A tryptophan on a β-strand, accompanied by two prolines in a nearby loop, was the most distinctive residue of this binding site. The target was a transcription regulator PadR N-terminal domain-containing protein, and the binder was a helical minibinder of 86 residues. Every structure and every judgment about binding here came from computation, with no experimental measurement behind it.

Target sequence: MNAENVKSQMRKGTLEYCILLLLKKEPAYTSDIIQKLQEAKLIVVEGTLYPLLTRLKNSELLSYQWIESTQGPPRKYYQLTEKGELFLGELETSWQELNNTINHIRNN

Starting binder: GKEEEVAEEIERVIDEGKKSVKEIMKIIYEAGKKAGNVRKQLEAVKDGLYEELDIINFLDKITEEEKERKKKNYYAILEEIKKALQ

Predicted starting complex, target first:
């Protein structure tokens, strides 16, 4: 078994959850999302974030609009949808349950 | 949608760096014809390249030289897409 494969699977689910958490706090540009993930020490591999955002958008968990700029190319500005907020609540519950399960096993 | 998923595949081809701007434009046109909406396919690739430009400077795993090469290539393709959408 390769530890890198296990870590990759764990990060994938964690990245989706973290993106939703970031957008619950405030709407954001893609660059803001990647910057905050990097500040939290989540590694963003080339070609990972955009497909993930596309998947979340296609699932209707987030939406975006283009913001024009005189200083550069237009940028996507993402926000959490109502469906996304409900889904995030389910993830928060699942995270708590997982954490409780892990702690039970660790301590017993 | 469908055009966004095809655009992601085309973006992978762009990143391989083995095709000219003309070859990429042909691929976009052929994908758009197959899907029944060339304009929508052009728009999807344009949107994806703008998204890549927004994040490219934050990518840790590629060199600054590679970042500059990708940006130059993306802008060249974007120029042709914008002409086609005019």
């Amino acid at each position: 078994m390769n530890a890198e494969n296990v870590k990759s699977q764990m990060r994938k689910g964690t990245l989706e959850y973290c993106i939703l958490l970031l957008l619950k706090k405030e709407p954001a540009y893609t660059s803001d999302i990647i910057q905050k993930l990097q500040e939290a020490k989540l590694i963003v591999v080339e070609g990972t974030l955009y497909p993930l955002l596309t998947r979340l958008k296609n699932s209707e968990l987030l939406s975006y609009q283009w913001i024009e700029s005189t200083q550069g190319p237009p940028r996507k500005y993402y926000q959490l949808t109502e469906k996304g907020e409900l889904f995030l609540g389910e993830l928060e519950t699942s995270w708590q349950e997982l954490n409780n399960t892990i702690n039970h096993i660790r301590n017993n | 949608g469908k055009e966004e998923e095809v655009a992601e595949e085309i973006e992978r081809v762009i990143d391989e760096g083995k095709k000219s701007v003309k070859e990429i434009m042909k691929i976009i046109y052929e994908a758009g014809k197959k899907a029944g909406n060339v304009r929508k396919q052009l728009e999807a690739v344009k949107d994806g390249l703008y998204e890549e430009l927004d994040i490219i400077n934050f990518l840790d795993k590629i060199t600054e030289e590679e970042k500059e090469r990708k940006k130059k290539n993306y802008y060249a393709i974007l120029e042709e897409i914008k002409k086609a959408l005019q």

At the start, the binder's helix 3 supplied most of the interface, reaching from the target's W66, P73 and P74 to its helix bearing T30, S31 and I34. Binder helix 1 met target P51, T54 and K57, while helix 4 and the loop before it approached target E46. Each trial made one swap in the parent, the best design up to that point.

## Trial 1: D60S

Binder D60, in the loop after helix 3, only grazed target Q38. With serine in its place, the design ranked about the same, and the parent was kept. The variant's modelled placement was too uncertain to interpret, but removing the charge alone seemed to offer little.

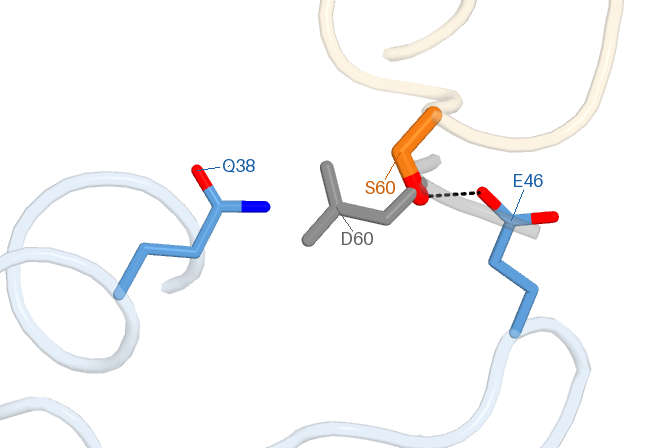
D60S beside target Q38 and E46, with the old side chain in gray, the new one in orange and target residues in blue. Each close-up shows one of several predicted models, with close polar atoms joined by dashes; some don't hold up in repeat predictions, and the text doesn't count them.

## Trial 2: D60L

The same aspartate at the edge of target Q38 was next swapped for leucine. The result was a predicted gain, and D60L was carried forward. Leucine rested against Q38, probably because a nonpolar side chain could cover the glutamine's methylene groups without the cost of stripping water from a charge.

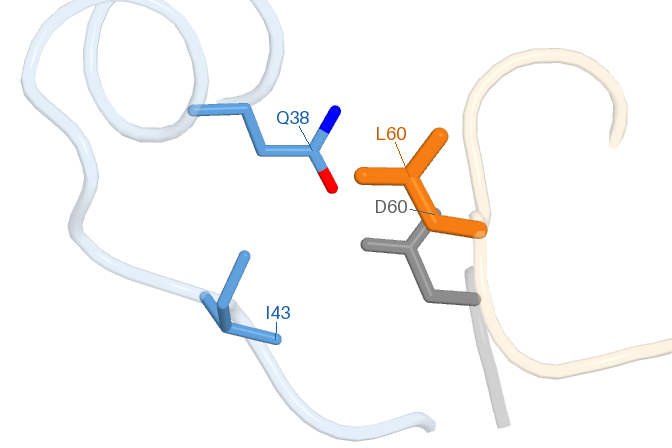
D60L with target Q38 and I43.

## Trial 3: E8H

On binder helix 1, histidine replaced E8, which lay against target P51. This variant ranked higher and became the parent. H8 kept the proline contact, also touched target Y50 and T54, and hydrogen-bonded to T54. A flat ring with polar nitrogens plausibly suited a patch that offered both ring surfaces and a hydroxyl group.

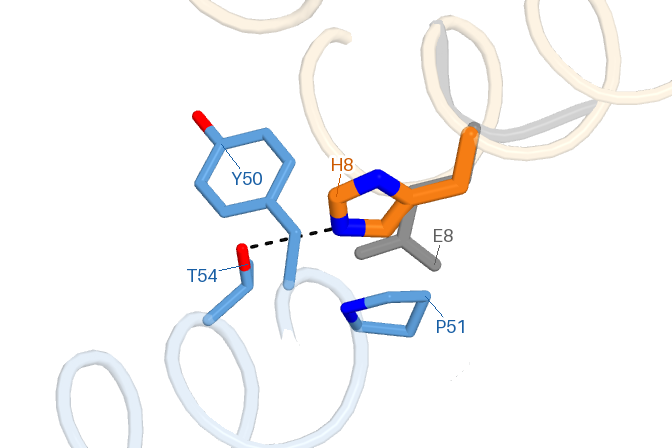
E8H with target Y50, P51 and T54.

## Trial 4: K61H

The binder's loop residue K61, which leaned on target I43, was changed to histidine. The swap brought a predicted loss and was dropped. H61 met target V45 and E46 instead, while binder H8 lost its packing against target T54 and binder E51 gained contact with target T30. The flexible lysine may have fitted beside I43 with less disturbance to the rest of the interface.

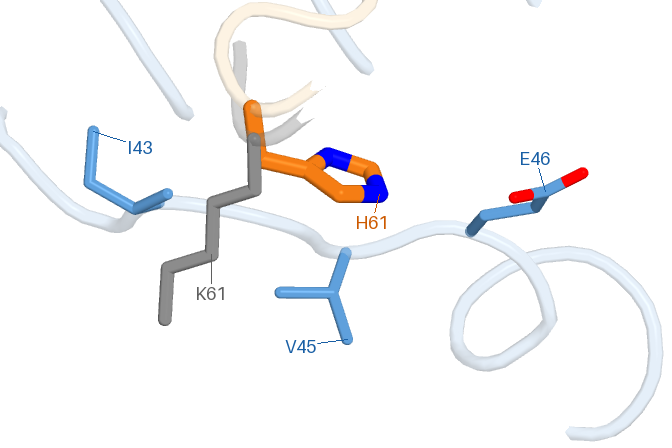
K61H near target I43, V45 and E46.

## Trial 5: Y50W

The binder's Y50, on helix 3, nestled against target W66, P73 and P74. Tryptophan at this position ranked far lower, so the tyrosine stayed. No reliable bound arrangement emerged for the variant. The double ring may have been too bulky, though there were no trustworthy contacts to confirm it.

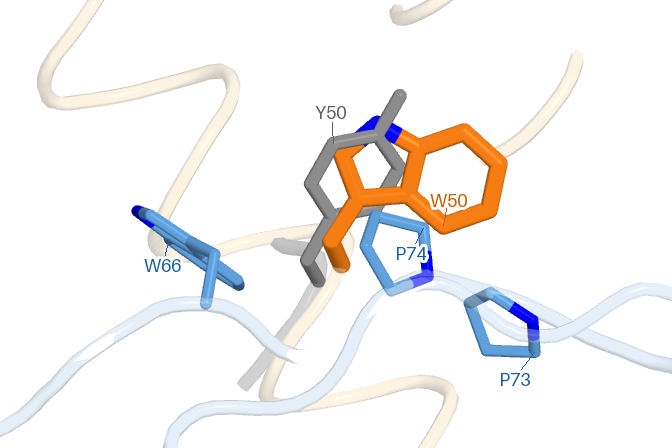
Y50W with target W66, P73 and P74.

## Trial 6: E51M

Methionine replaced binder E51, a helix 3 residue that hydrogen-bonded to target T30 and the backbone of target K76, and lay against target Y50 and K76. A large predicted loss followed. M51 touched the same residues but made neither hydrogen bond. Binder D54 also lost its bonds to target S31, and binder H8 its packing on target T54. Filling the space was apparently not enough where the target's polar groups needed an acceptor.

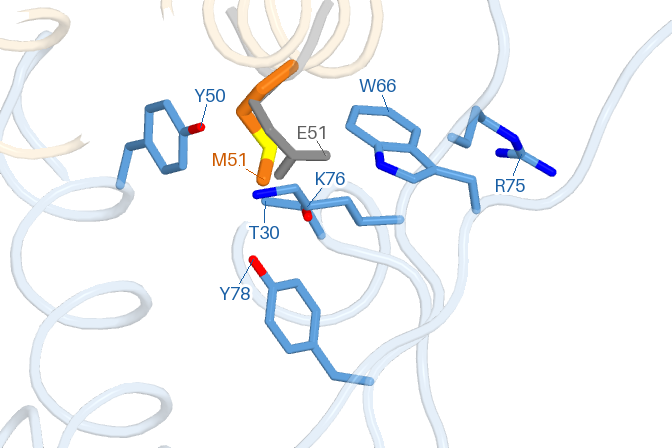
E51M among target T30, Y50, W66, R75, K76 and Y78.

## Trial 7: L60Y

Binder L60, resting on target Q38, was swapped for tyrosine. The design ranked lower, and leucine was retained. The ring only skimmed target Q38 and I43, although binder E51 picked up contact with target T30. A large, rigid aromatic group probably settled less well at this edge than leucine did.

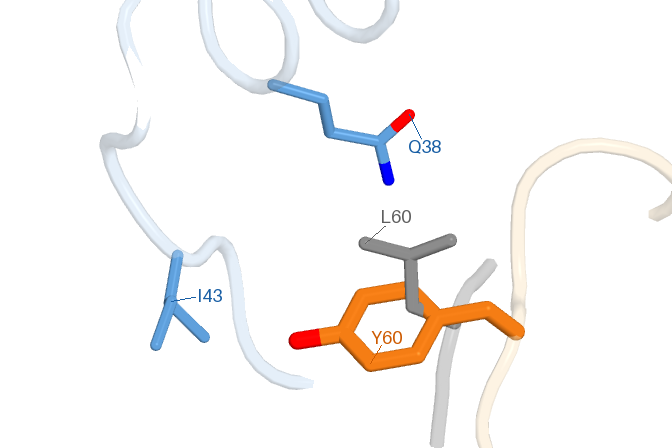
L60Y beside target Q38 and I43.

## Trial 8: D47V

This trial put valine in place of binder D47, which sat on helix 3 against target W66. It ranked far below the parent. The variant could not be positioned with confidence, so contacts gave no explanation. Valine's β-branched shape is generally less favorable in a helix, and the lost carboxylate may also have mattered.

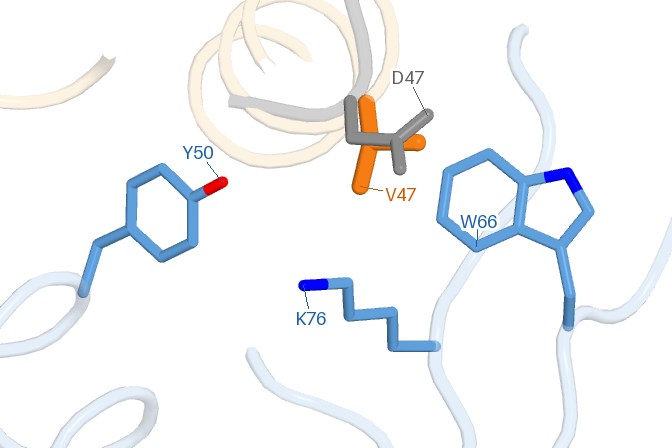
D47V with target Y50, W66 and K76.

## Trial 9: L60I

Binder L60, the neighbor of target Q38, was exchanged for its isomer isoleucine. The ranking was essentially unchanged, and the parent kept leucine. I60 made only glancing contact with Q38, so close packing there could not be the whole benefit of leucine. Taken together, the swaps at this position suggested a preference for a medium-sized aliphatic side chain.

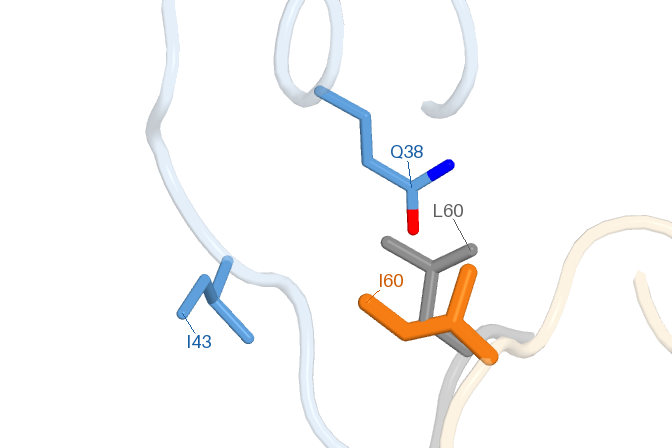
L60I beside target Q38 and I43.

## Trial 10: I55Q

Glutamine was tried at binder I55, which pressed against target T30 and I34 from helix 3. The predicted loss was large. Q55 left both partners and lay against target Y50 instead. The threonine methyl group and the isoleucine formed a small nonpolar patch, for which an amide was likely a poor match.

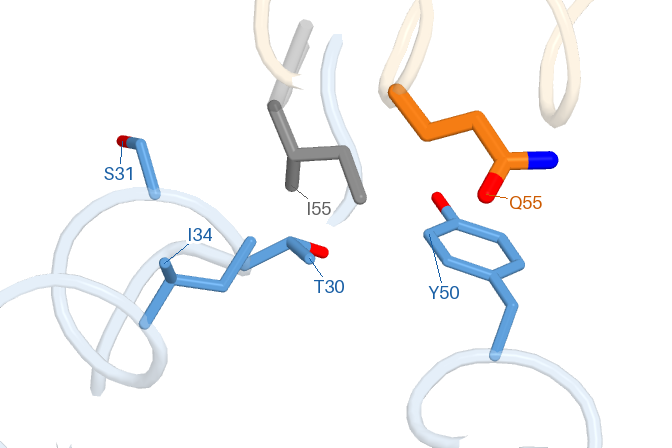
I55Q with target T30, S31, I34 and Y50.

## Trial 11: L53F

Binder L53, on helix 3 and in contact with target P73, became phenylalanine. This design ranked far lower and was set aside. F53 still met P73, but binder I55 lost contact with target I34 as binder E51 gained contact with target T30. The larger ring may have shifted how the helix sat, although these modest changes did not fully explain the size of the loss.

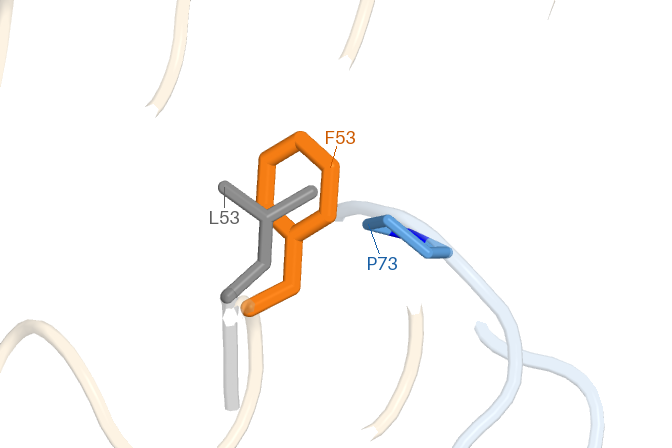
L53F next to target P73.

## Trial 12: Y50I

Isoleucine replaced binder Y50, whose ring spanned target W66, P73 and P74. The outcome was a large predicted loss. I50 reached W66 and P73 but not P74, binder L53 came away from P73, and binder D54 lost a hydrogen bond to target S31. New contacts elsewhere, including backbone hydrogen bonds from binder G1 to target N58 and binder G48 to target Y50, did not compensate. The shorter, branched side chain probably could not cover the patch as a flat ring had.

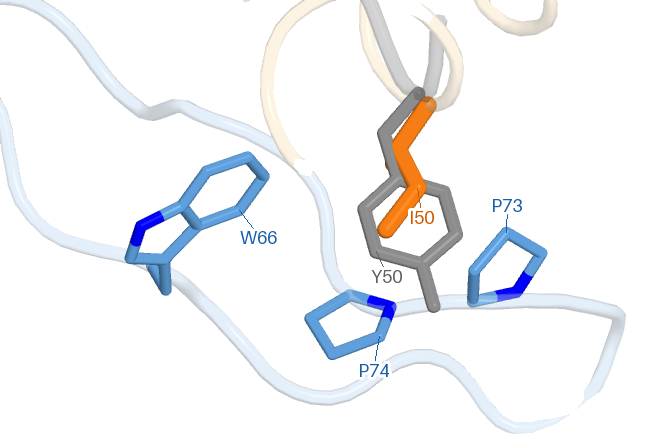
Y50I with target W66, P73 and P74.

## Trial 13: D15R

Binder D15, on helix 1, held its negative charge near that of target E46 and was swapped for arginine. The variant ranked far higher and became the parent. R15 lay along target E46 and G47. No salt bridge was modelled for it, so the gain likely came from relieving repulsion, placing positive charge near the glutamate and adding contact with the target loop. This one swap could not separate those effects.

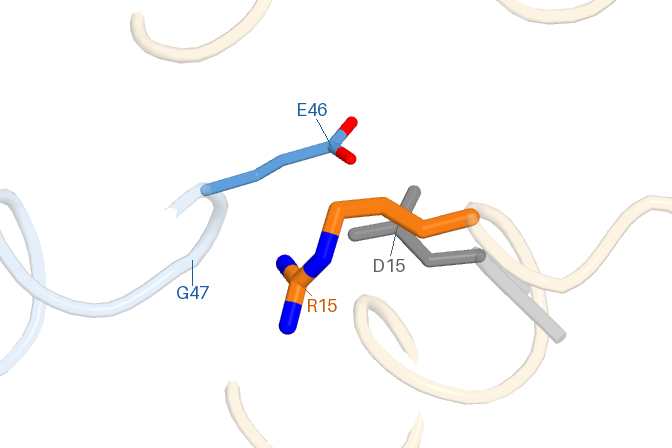
D15R with target E46 and G47.

## Trial 14: E51F

In the new parent, binder E51 hydrogen-bonded to the target's T30, Y78 and K76 backbone, and rested against its Y50 and K76. Swapping in phenylalanine gave a large predicted loss. The ring touched target T30, L49, Y50 and L53 but could replace none of the hydrogen bonds, and binder D54 lost its own to target T30 and S31. Added packing by binder K61 and K70 did not offset this. As with methionine, nonpolar bulk seemed a poor substitute for the polar network.

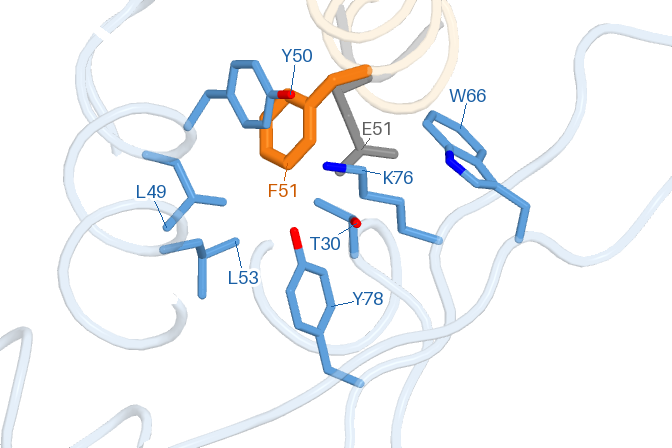
E51F among target T30, L49, Y50, L53, W66, K76 and Y78.

## Trial 15: Y74K

Lysine took the place of binder Y74, a helix 4 residue that merely brushed target E46. The design ranked far lower, and the tyrosine was kept. How the variant sat on the target was uncertain, and the faint original contact did not explain the loss. The tyrosine may have helped hold the binder's own helices together.

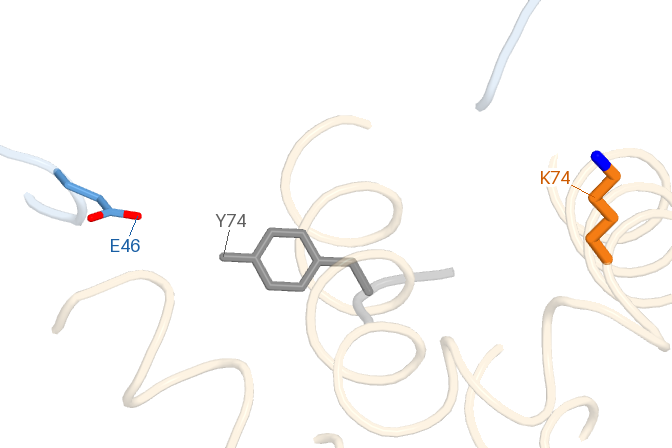
Y74K near target E46, with the variant superimposed on the parent's pose.

## Trial 16: Y50F

A swap to phenylalanine removed the hydroxyl from binder Y50, the ring lying on target W66, P73 and P74. The variant ranked level with the parent, which was retained. F50 preserved all of those contacts, though binder E51 lost its hydrogen bond to target Y78. Set beside the tryptophan and isoleucine results, this suggested that the six-membered ring mattered and the hydroxyl was dispensable.

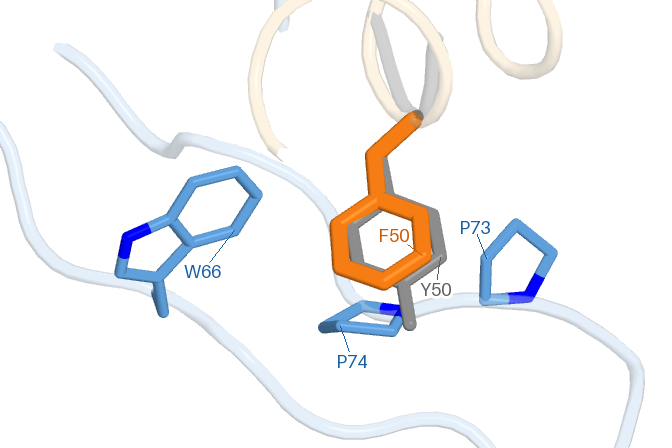
Y50F with target W66, P73 and P74.

## What the predictions favored

The best design carried E8H/D15R/D60L and ranked far higher than the start.

Its sequence: GKEEEVAHEIERVIREGKKSVKEIMKIIYEAGKKAGNVRKQLEAVKDGLYEELDIINFLLKITEEEKERKKKNYYAILEEIKKALQ

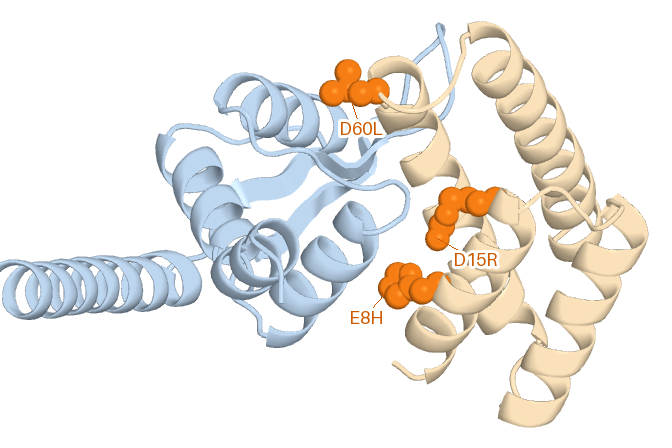
The whole final complex, with the target in pale blue, the binder in pale orange and the E8H/D15R/D60L side chains as orange spheres.

Binder helix 3 carried the modelled interface. The predictions favored tyrosine or phenylalanine at position 50 against target W66, P73 and P74, with aspartate at 47 and leucine at 53 alongside. They favored glutamate at 51, hydrogen-bonding to target T30, Y78 and the K76 backbone, and isoleucine at 55 over target T30 and I34. Binder D54, which formed a salt bridge with target R75, and binder F58, which covered target S31, I34 and Q35, were prominent in the model but were never varied.

The predicted gains came from around that core: histidine at binder position 8 for the target's Y50, P51 and T54, arginine at 15 facing target E46, and a medium aliphatic residue at 60 beside target Q38. The predictions argued against an acid at 15, nonpolar replacements at 51, an amide at 55, valine at 47, tryptophan or isoleucine at 50, and aromatic rings at 53 or 60. They also favored keeping binder K61 and Y74, even though Y74 had little direct contact with the target.